Client: How does an antibody grip a surface where arginines and acidic side chains lie among hydrophobic patches and exposed backbone? That is the problem at this site on a PemK/MazF family toxin, from a type II toxin-antitoxin system of Micromonosporaceae.

The target is: MRRGDVHEYAIGSRIVRAVIVSAVQYAPGRIAMAPVVEVDPRGKAFGLAVPTNAADPLTGSVDVGRIRPADPDLVRARVGMMSAATMSRISAALKDFLDLD

The starting Fv is: VH: EVQLVESGGGLVKPGGSLKLSCAASGFTFSDAWMSWVRQSPEKRLEWVAEVSKSGSYTYYPDTLTGRFTISRDNAKNTLYLEMTSLRSEDTAMYYCASFENGAEYWGQGTLVTVSA VL: DIVMTQSPSSLAVSVGEKVTMSCRSSQSLSTGGSGFDLLAWFQQKPGQSPKMLIYWATTRFSGVPDRFTGSGSGTDFTLTISSVQAEDLAVYYCKQYNPPSTFGGGTKLEIK

Folding the sequences together gives this model.
């Protein structure tokens, strides 16, 4: 499980898609994920939602504002890996959300 | 190649108990979610139990909760199903199934017959 | 629990004909992004255990012929066999993957 991997993740009786945003050296003991959510094509804006691009394995937005710790036991199928460009934008959104600058 | 070999089926009387085993090989067992699925004589498929990679999370249909217990031993690459208070409607072929990265593989099944 | 409903319960066709069967779920099988719905199709030939054909609603499993196509999203899904072969005689099941997983009742395909 590496930063940028997209996995299915079990939350109760539902499966969601999420991106690993934590550094690889802390996995599997400490991992954090941000969910992939549906993009409203009619221009619904999410201040912390990072849209995917054509190089990403799926279509949607990464909701950085809903970052959570993840139980590696509940991590399921790997869908793919986010592009470097999308991960750079996720990193920028995390810095903004966490007030790190 | 993925192999799943079920065992422990047989004839049992109503109210009895049985413990099924599934020996797994050809993949990293601890990377897969594991499940038991049964098929009735009428060919209806019913999922009966599922367990997470470490064994810490288990899932059952409401109708079977309290009677069946799924567990796994990752050191032995073995999945278990303990069945208690068996009834005639539990008569079925019981399959072991593995799920990893979109892929699902099934064993050949072990037959459980519940009759007087 | 999510209820899965398949139709028709059975059908008979000649070799070379196109077959379509449906699977409906009582709840959406979408995961919050586009694509990869939590729905699989299984084929069970006489005397055999079920084998995966399609996963994520539309992705063919390794070794599955191109004549098998999965489509649909949300709550409505379809398996299509574009030109049926004699070896396609089987019961076809859909399965959803939100815990607890559940199956449809199956569609029996007979070859006339």
């Amino acid at each position: 499980m590496r930063r940028g991997d997209v996995h299915e993740y079990a939350i109760g009786s539902r499966i969601v898609r999420a991106v690993i945003v934590s550094a690889v050296q802390y996995a599997p003991g400490r991992i954090a994920m941000a969910p992939v959510v549906e993009v409203d094509p009619r221009g619904k804006a999410f201040g912390l939602a990072v849209p995917t691009n054509a190089a990403d394995p799926l279509t949607g937005s990464v909701d950085v504002g809903r970052i959570r710790p993840a139980d590696p036991d509940l991590v399921r199928a790997r869908v793919g890996m986010m592009s470097a460009a999308t991960m750079s934008r996720i990193s920028a959104a995390l810095k903004d959300f966490l007030d790190l600058d | 190649e993925v192999q799943l070999v079920e065992s422990g089926g047989g004839l049992v009387k109503p109210g009895g108990s049985l413990k099924l085993s599934c020996a797994a090989s050809g993949f990293t067992f601890s990377d897969a979610w594991m499940s038991w699925v049964r098929q009735s004589p009428e060919k209806r498929l019913e999922w009966v139990a599922e367990v997470s990679k470490s064994g810490s999370y288990t899932y059952y249909p409401d109708t079977l909760t309290g009677r069946f217990t799924i567990s796994r031993d990752n050191a032995k690459n073995t999945l278990y199903l303990e069945m208690t208070s068996l009834r005639s409607e539990d008569t079925a072929m019981y399959y072991c199934a593995s799920f990893e990265n979109g892929a699902e593989y099934w064993g050949q099944g072990t037959l459980v017959t519940v009759s007087a | 629990d999510i209820v899965m409903t398949q139709s028709p319960s059975s059908l008979a066709v000649s070799v070379g004909e196109k077959v379509t069967m449906s699977c409906r779920s009582s709840q959406s099988l979408s995961t919050g992004g586009s694509g990869f719905d939590l729905l699989a199709w299984f084929q069970q030939k006489p005397g055999q255990s079920p084998k995966m054909l399609i996963y994520w609603a539309t992705t063919r499993f390794s070794g599955v012929p191109d004549r098998f196509t999965g489509s649909g999203s949300g709550t409505d899904f379809t398996l299509t066999i574009s030109s049926v072969q004699a070896e396609d005689l089987a019961v076809y099941y859909c399965k959803q993957y939100n815990p607890p997983s559940t199956f449809g009742g199956g569609t029996k395909l007979e070859i006339k």

Consultant: Polar groups that give up water need new partners, while hydrophobic patches need a close fit. All structures and outcomes here are computed, not measured, with each effect judged from a model's assessment of the predicted interface. HC and LC mark the antibody's heavy and light chains, and numbering is sequential along each chain.

Client: What does HC Gly55Asp do?

Consultant: Predicted binding is far weaker. This CDR-H2 glycine grazes target Asp73, and the mutant has no reliable bound pose. Repulsion between carboxylates or a need for glycine's flexibility could be responsible, but both are inferences. The starting Fv remains the working design.

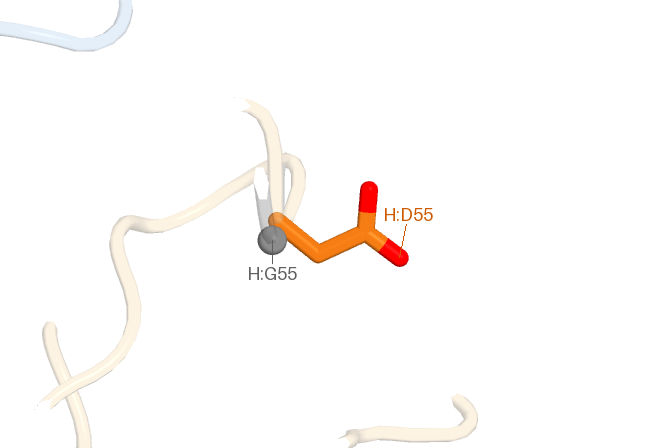
HC Gly55Asp is overlaid on the earlier design's pose, with old in gray and new in orange, while no target residue, blue in other close-ups, is near enough to draw. Here and below, any dashes link polar atoms that lie close in one sampled model; a bond that most other predictions lack is treated as absent in the text.

Client: And LC Asn98Trp, in CDR-L3?

Consultant: It is predicted to be highly deleterious, so asparagine stays. LC Asn98 lies against target Arg14 and hydrogen-bonds to the backbone of target Ile15. With tryptophan, the antibody cannot be placed with confidence. The bulky indole probably cannot reproduce the small amide's bond in the available space.

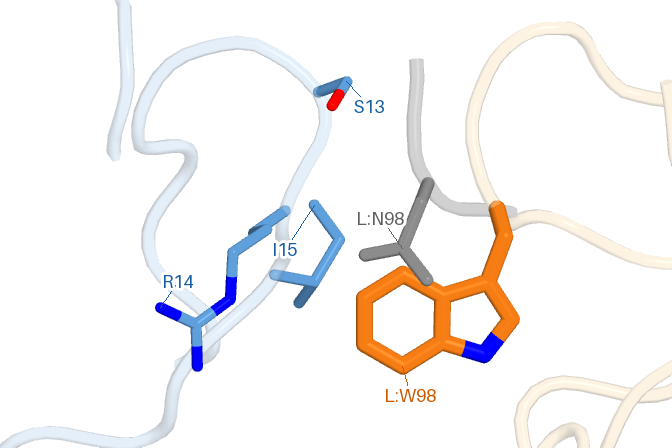
LC Asn98Trp is shown with target Ser13, Arg14 and Ile15.

Client: What about its neighbor, LC Tyr97Met?

Consultant: Computed binding goes up, and this mutant becomes the working design. Tyrosine and methionine both merely brush target Ile15 and Arg76, so the contacts do not explain the gain. A flexible side chain may settle more easily here than a rigid ring.

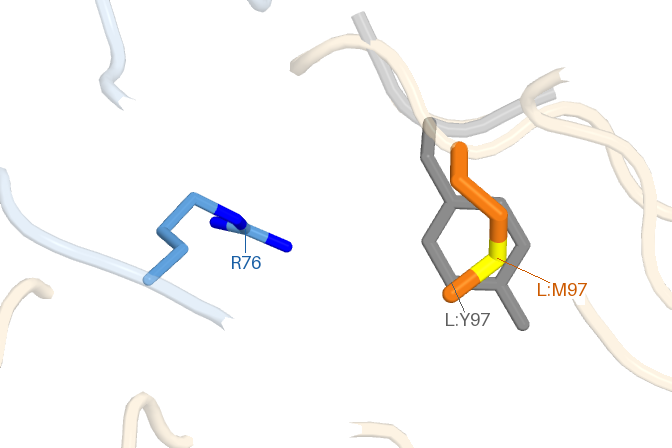
LC Tyr97Met is shown with target Arg76.

Client: How does LC Phe36Arg fare, in CDR-L1?

Consultant: The edit is predicted to be neutral and is not kept. Phenylalanine rests against target Arg17, Leu58 and Val79. Arginine retains only the Val79 packing but adds a hydrogen bond to that residue's backbone, while the bond from its own backbone to target Arg17 persists. The polar gain may offset the lost packing.

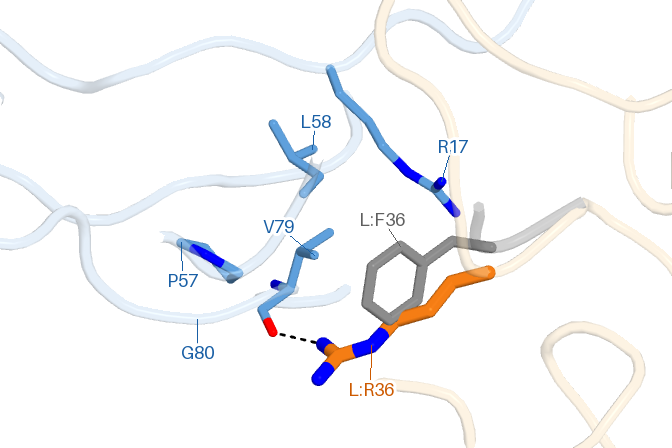
LC Phe36Arg appears with target Arg17, Pro57, Leu58, Val79 and Gly80.

Client: What happens with HC Lys53Ile, in CDR-H2?

Consultant: Computed binding goes down sharply, and lysine stays. It hydrogen-bonds to the backbone of target Pro72 and Val75, and meets target Asp73 through packing and a bond from its own backbone. The mutant yields no trustworthy pose. Isoleucine's side chain cannot donate hydrogen bonds, and its branching may also crowd the loop.

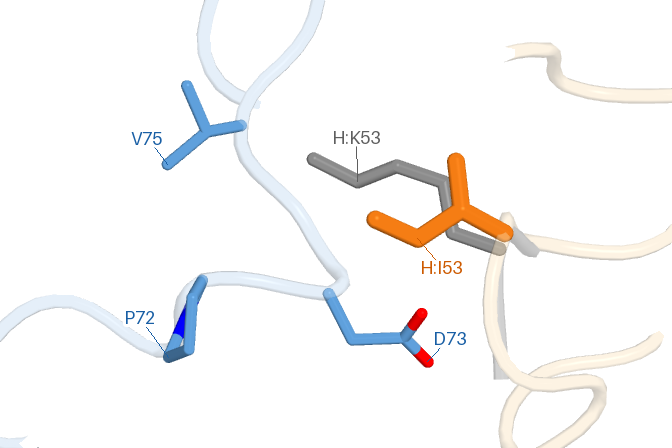
HC Lys53Ile is shown with target Pro72, Asp73 and Val75.

Client: And LC Thr31Pro, in CDR-L1?

Consultant: This is predicted to improve binding, and it joins LC Met97 in the working design. Proline gives up threonine's hydrogen bond to target Arg17 but still packs there, and the backbone of LC Gly32 gains a bond to that arginine. Proline restricts backbone rotation, so it plausibly holds the loop with its carbonyls facing the positive guanidinium group.

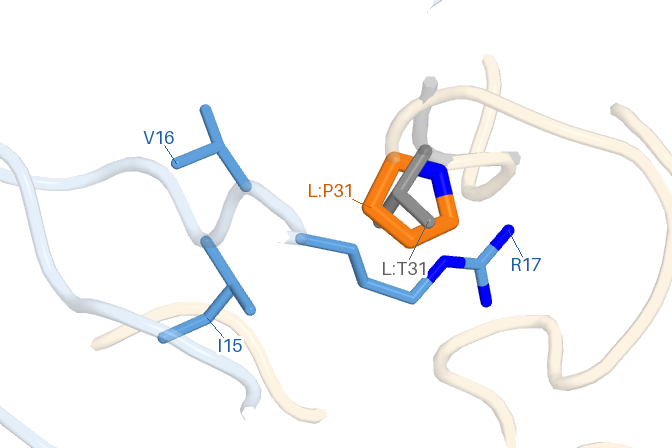
LC Thr31Pro appears with target Ile15, Val16 and Arg17.

Client: What does LC Leu38Phe do in the same loop?

Consultant: Predicted binding is much weaker, so leucine is retained. Leucine contacts target Ile15, whereas phenylalanine also reaches target Glu8 and Arg17. LC Phe36 gains packing against target Arg17, and HC Trp33 gains a bond to the backbone of target Asp73. However, the backbones of LC Gly32 and Gly33 lose their bonds to target Arg17. The ring seems to disturb a polar arrangement worth more than the added contacts.

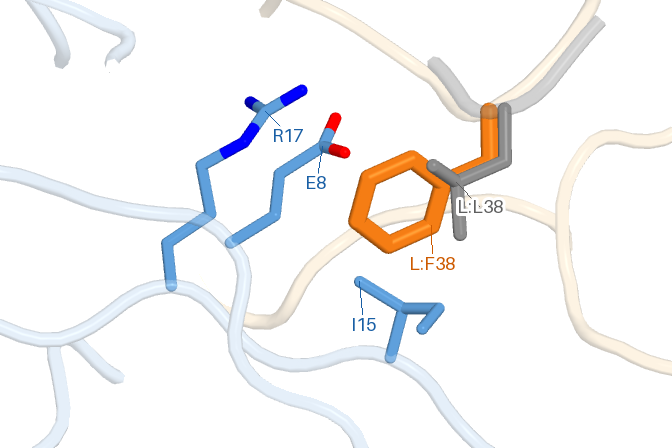
LC Leu38Phe is shown with target Glu8, Ile15 and Arg17.

Client: How about HC Lys53Met?

Consultant: It is predicted to diminish binding and is not adopted. Methionine preserves the packing and backbone bond with target Asp73, but loses the bonds to target Pro72 and Val75. Together with the isoleucine result, this suggests that an unbranched chain fits the space, while lysine's ammonium group adds a useful hold on the target's carbonyls.

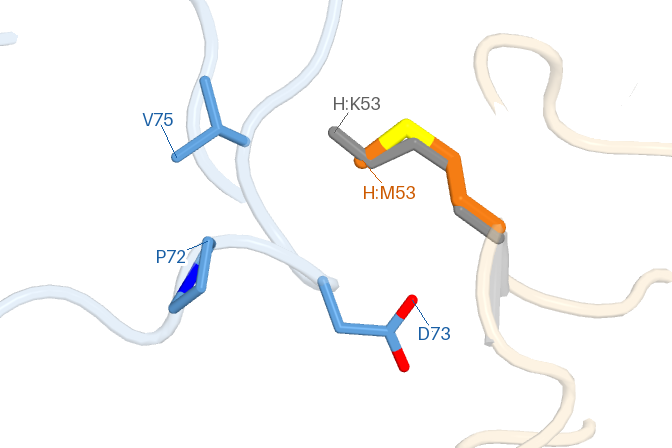
HC Lys53Met appears with target Pro72, Asp73 and Val75.

Client: What comes of LC Ser30Asp, in CDR-L1?

Consultant: Computed binding goes down, so serine stays. Neither residue contacts the target consistently in this setting. Nearby, LC Gly32 and Gly33 lose their backbone bonds to target Arg17, while LC Ser34 gains a bond to it. The effect looks indirect, perhaps through a change in loop shape.

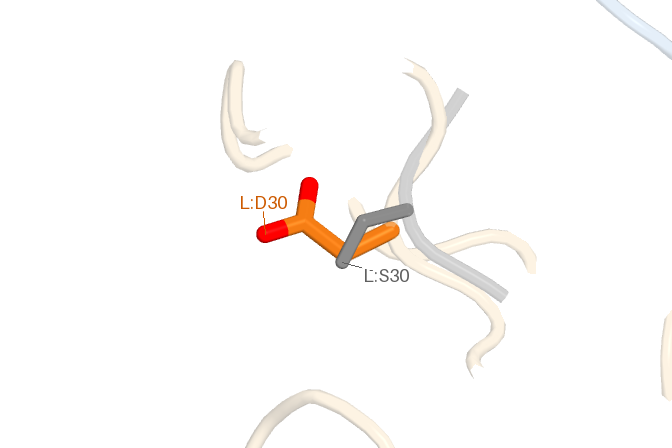
LC Ser30Asp is shown with no target residue close enough to draw.

Client: And LC Gly35Ser, further along that loop?

Consultant: That edit is predicted to impair binding and is left out. The position's backbone bond to target Arg17 survives, and LC Trp56 gains packing against target Glu8, but LC Gly32 and Gly33 again lose their bonds to the arginine. Glycine may allow a turn that a side chain makes costly.

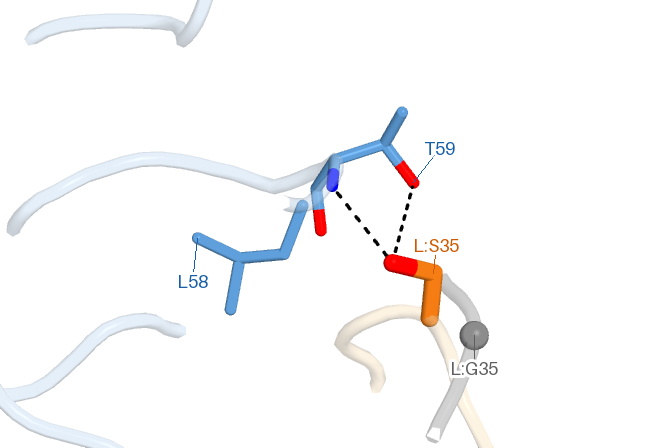
LC Gly35Ser appears with target Leu58 and Thr59.

Client: What about LC Met97Ser?

Consultant: Predicted binding is weaker, and methionine is kept. Serine still brushes target Ile15 but no longer reaches target Arg76. In CDR-L1, LC Gly32 gains a backbone bond with target Glu38 and LC Ser34 meets target Leu58, yet LC Gly32 and Gly33 release target Arg17. Methionine may help support that neighboring loop.

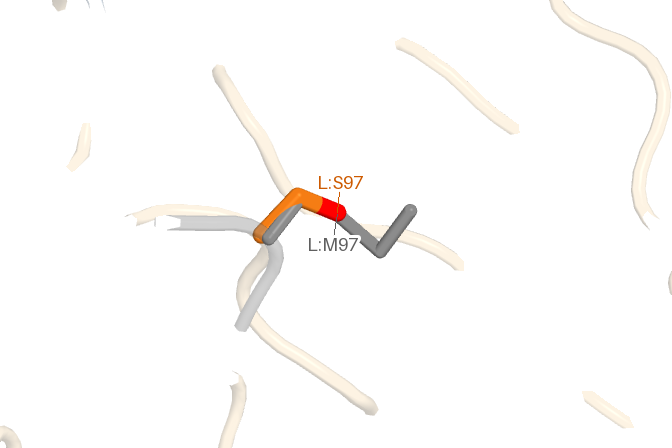
LC Met97Ser is shown with no target residue within drawing distance.

Client: How does LC Gly35Tyr fare?

Consultant: It is predicted to be strongly deleterious, leaving the working design unchanged. Glycine's backbone bond to target Arg17 disappears, and tyrosine offers only a glancing contact with target Thr59. Both substitutions here fit the idea of a turn that needs glycine, with the larger side chain costing more.

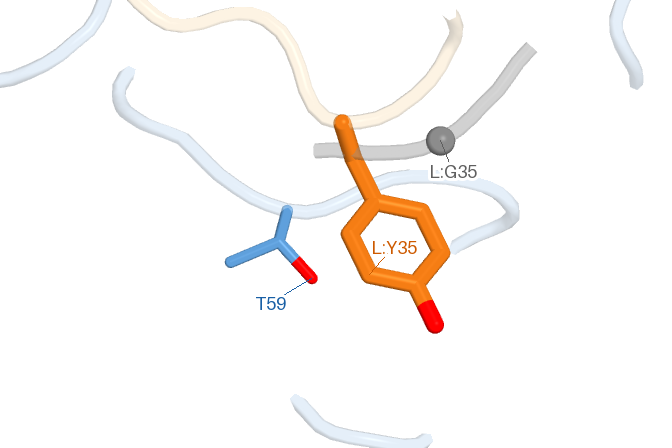
LC Gly35Tyr appears with target Thr59.

Client: What does LC Pro31Val do?

Consultant: Valine is predicted to diminish binding, so proline stays. Packing extends from target Arg17 to Val16, and LC Trp56 gains packing against target Glu8. But LC Gly32 and Gly33 lose their bonds to target Arg17, and LC Ser34 loses its backbone pairing with target Thr59. Proline's advantage over both threonine and valine therefore seems to lie in shaping the backbone.

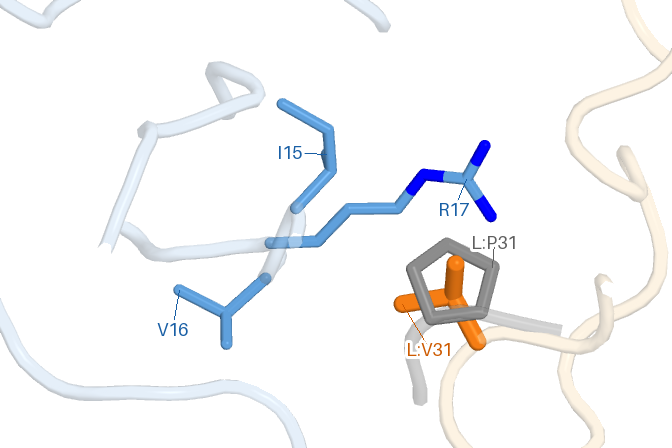
LC Pro31Val is shown with target Ile15, Val16 and Arg17.

Client: And HC Ser56Thr, in CDR-H2?

Consultant: Computed binding is essentially unchanged, and serine is retained. Either residue only skims target Asp73, so the added methyl group apparently has little to engage or disturb.

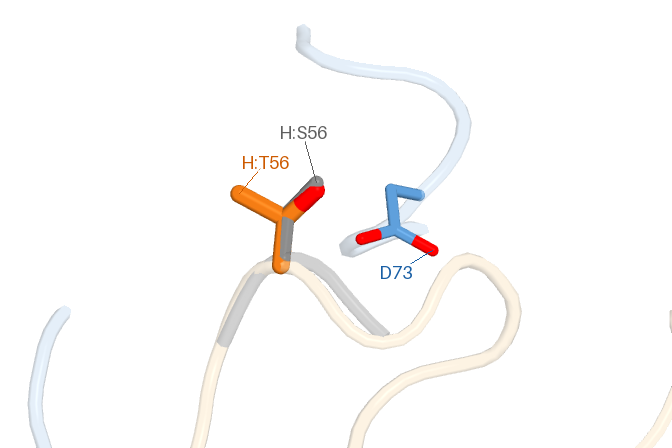
HC Ser56Thr appears with target Asp73.

Client: What happens with LC Pro99Leu, in CDR-L3?

Consultant: It is predicted to boost binding and enters the working design. Proline sits against target Ser13 and Ile15. Leucine keeps the Ile15 contact, reaches target Arg76 and forms a backbone-to-backbone hydrogen bond with target Ser13. LC Gln27 also gains a bond to target Arg14. Leucine has a longer reach and the backbone NH that proline lacks, and either could contribute.

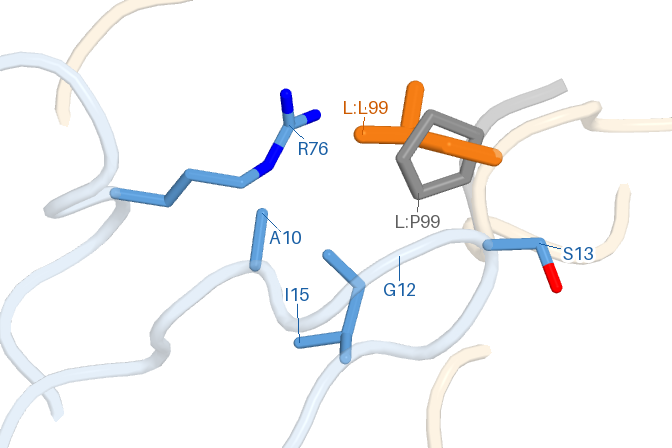
LC Pro99Leu is shown with target Ala10, Gly12, Ser13, Ile15 and Arg76.

Client: Which design comes out best overall?

Consultant: The one carrying LC Thr31Pro/Tyr97Met/Pro99Leu, with HC unchanged. Its predicted binding is far stronger than the starting Fv's, and its interface is modelled with confidence.

Its sequence is: VH: EVQLVESGGGLVKPGGSLKLSCAASGFTFSDAWMSWVRQSPEKRLEWVAEVSKSGSYTYYPDTLTGRFTISRDNAKNTLYLEMTSLRSEDTAMYYCASFENGAEYWGQGTLVTVSA VL: DIVMTQSPSSLAVSVGEKVTMSCRSSQSLSPGGSGFDLLAWFQQKPGQSPKMLIYWATTRFSGVPDRFTGSGSGTDFTLTISSVQAEDLAVYYCKQMNLPSTFGGGTKLEIK

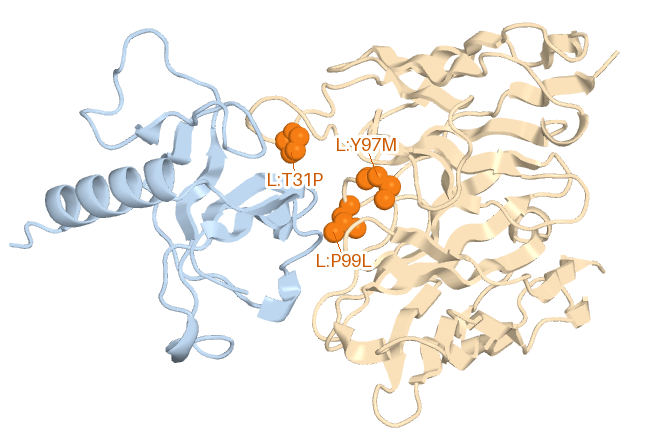
The whole final complex shows the target in pale blue and the binder in pale orange, with side chains that differ from the start as orange spheres.

Client: So what does this target want from a binder?

Consultant: The predictions favor a CDR-L1 that surrounds target Arg17 with backbone hydrogen bonds. That means proline at LC 31, glycine at LC 35, serine rather than aspartate at LC 30, and leucine at LC 38 against target Ile15. LC 36 accepts phenylalanine or arginine. In CDR-L3 they favor flexible methionine at LC 97, a small amide at LC 98 for the target's backbone, and leucine at LC 99 for packing and backbone pairing.

On the heavy chain, they favor lysine at HC 53 for the backbone of target Pro72 and Val75. In the model, HC Ser52, Ser54 and Tyr57 supply hydroxyls to target Asp73 and Asp71, while HC Glu50 forms a salt bridge with target Arg76, flanked by HC Trp33 and Phe99. No mutant tests those supporting residues.

The predictions argue against aspartate at HC 55, hydrophobic replacements at HC 53, and aromatic bulk at LC 35, 38 or 98. They also disfavor extra packing that comes at the expense of the backbone bonds to target Arg17.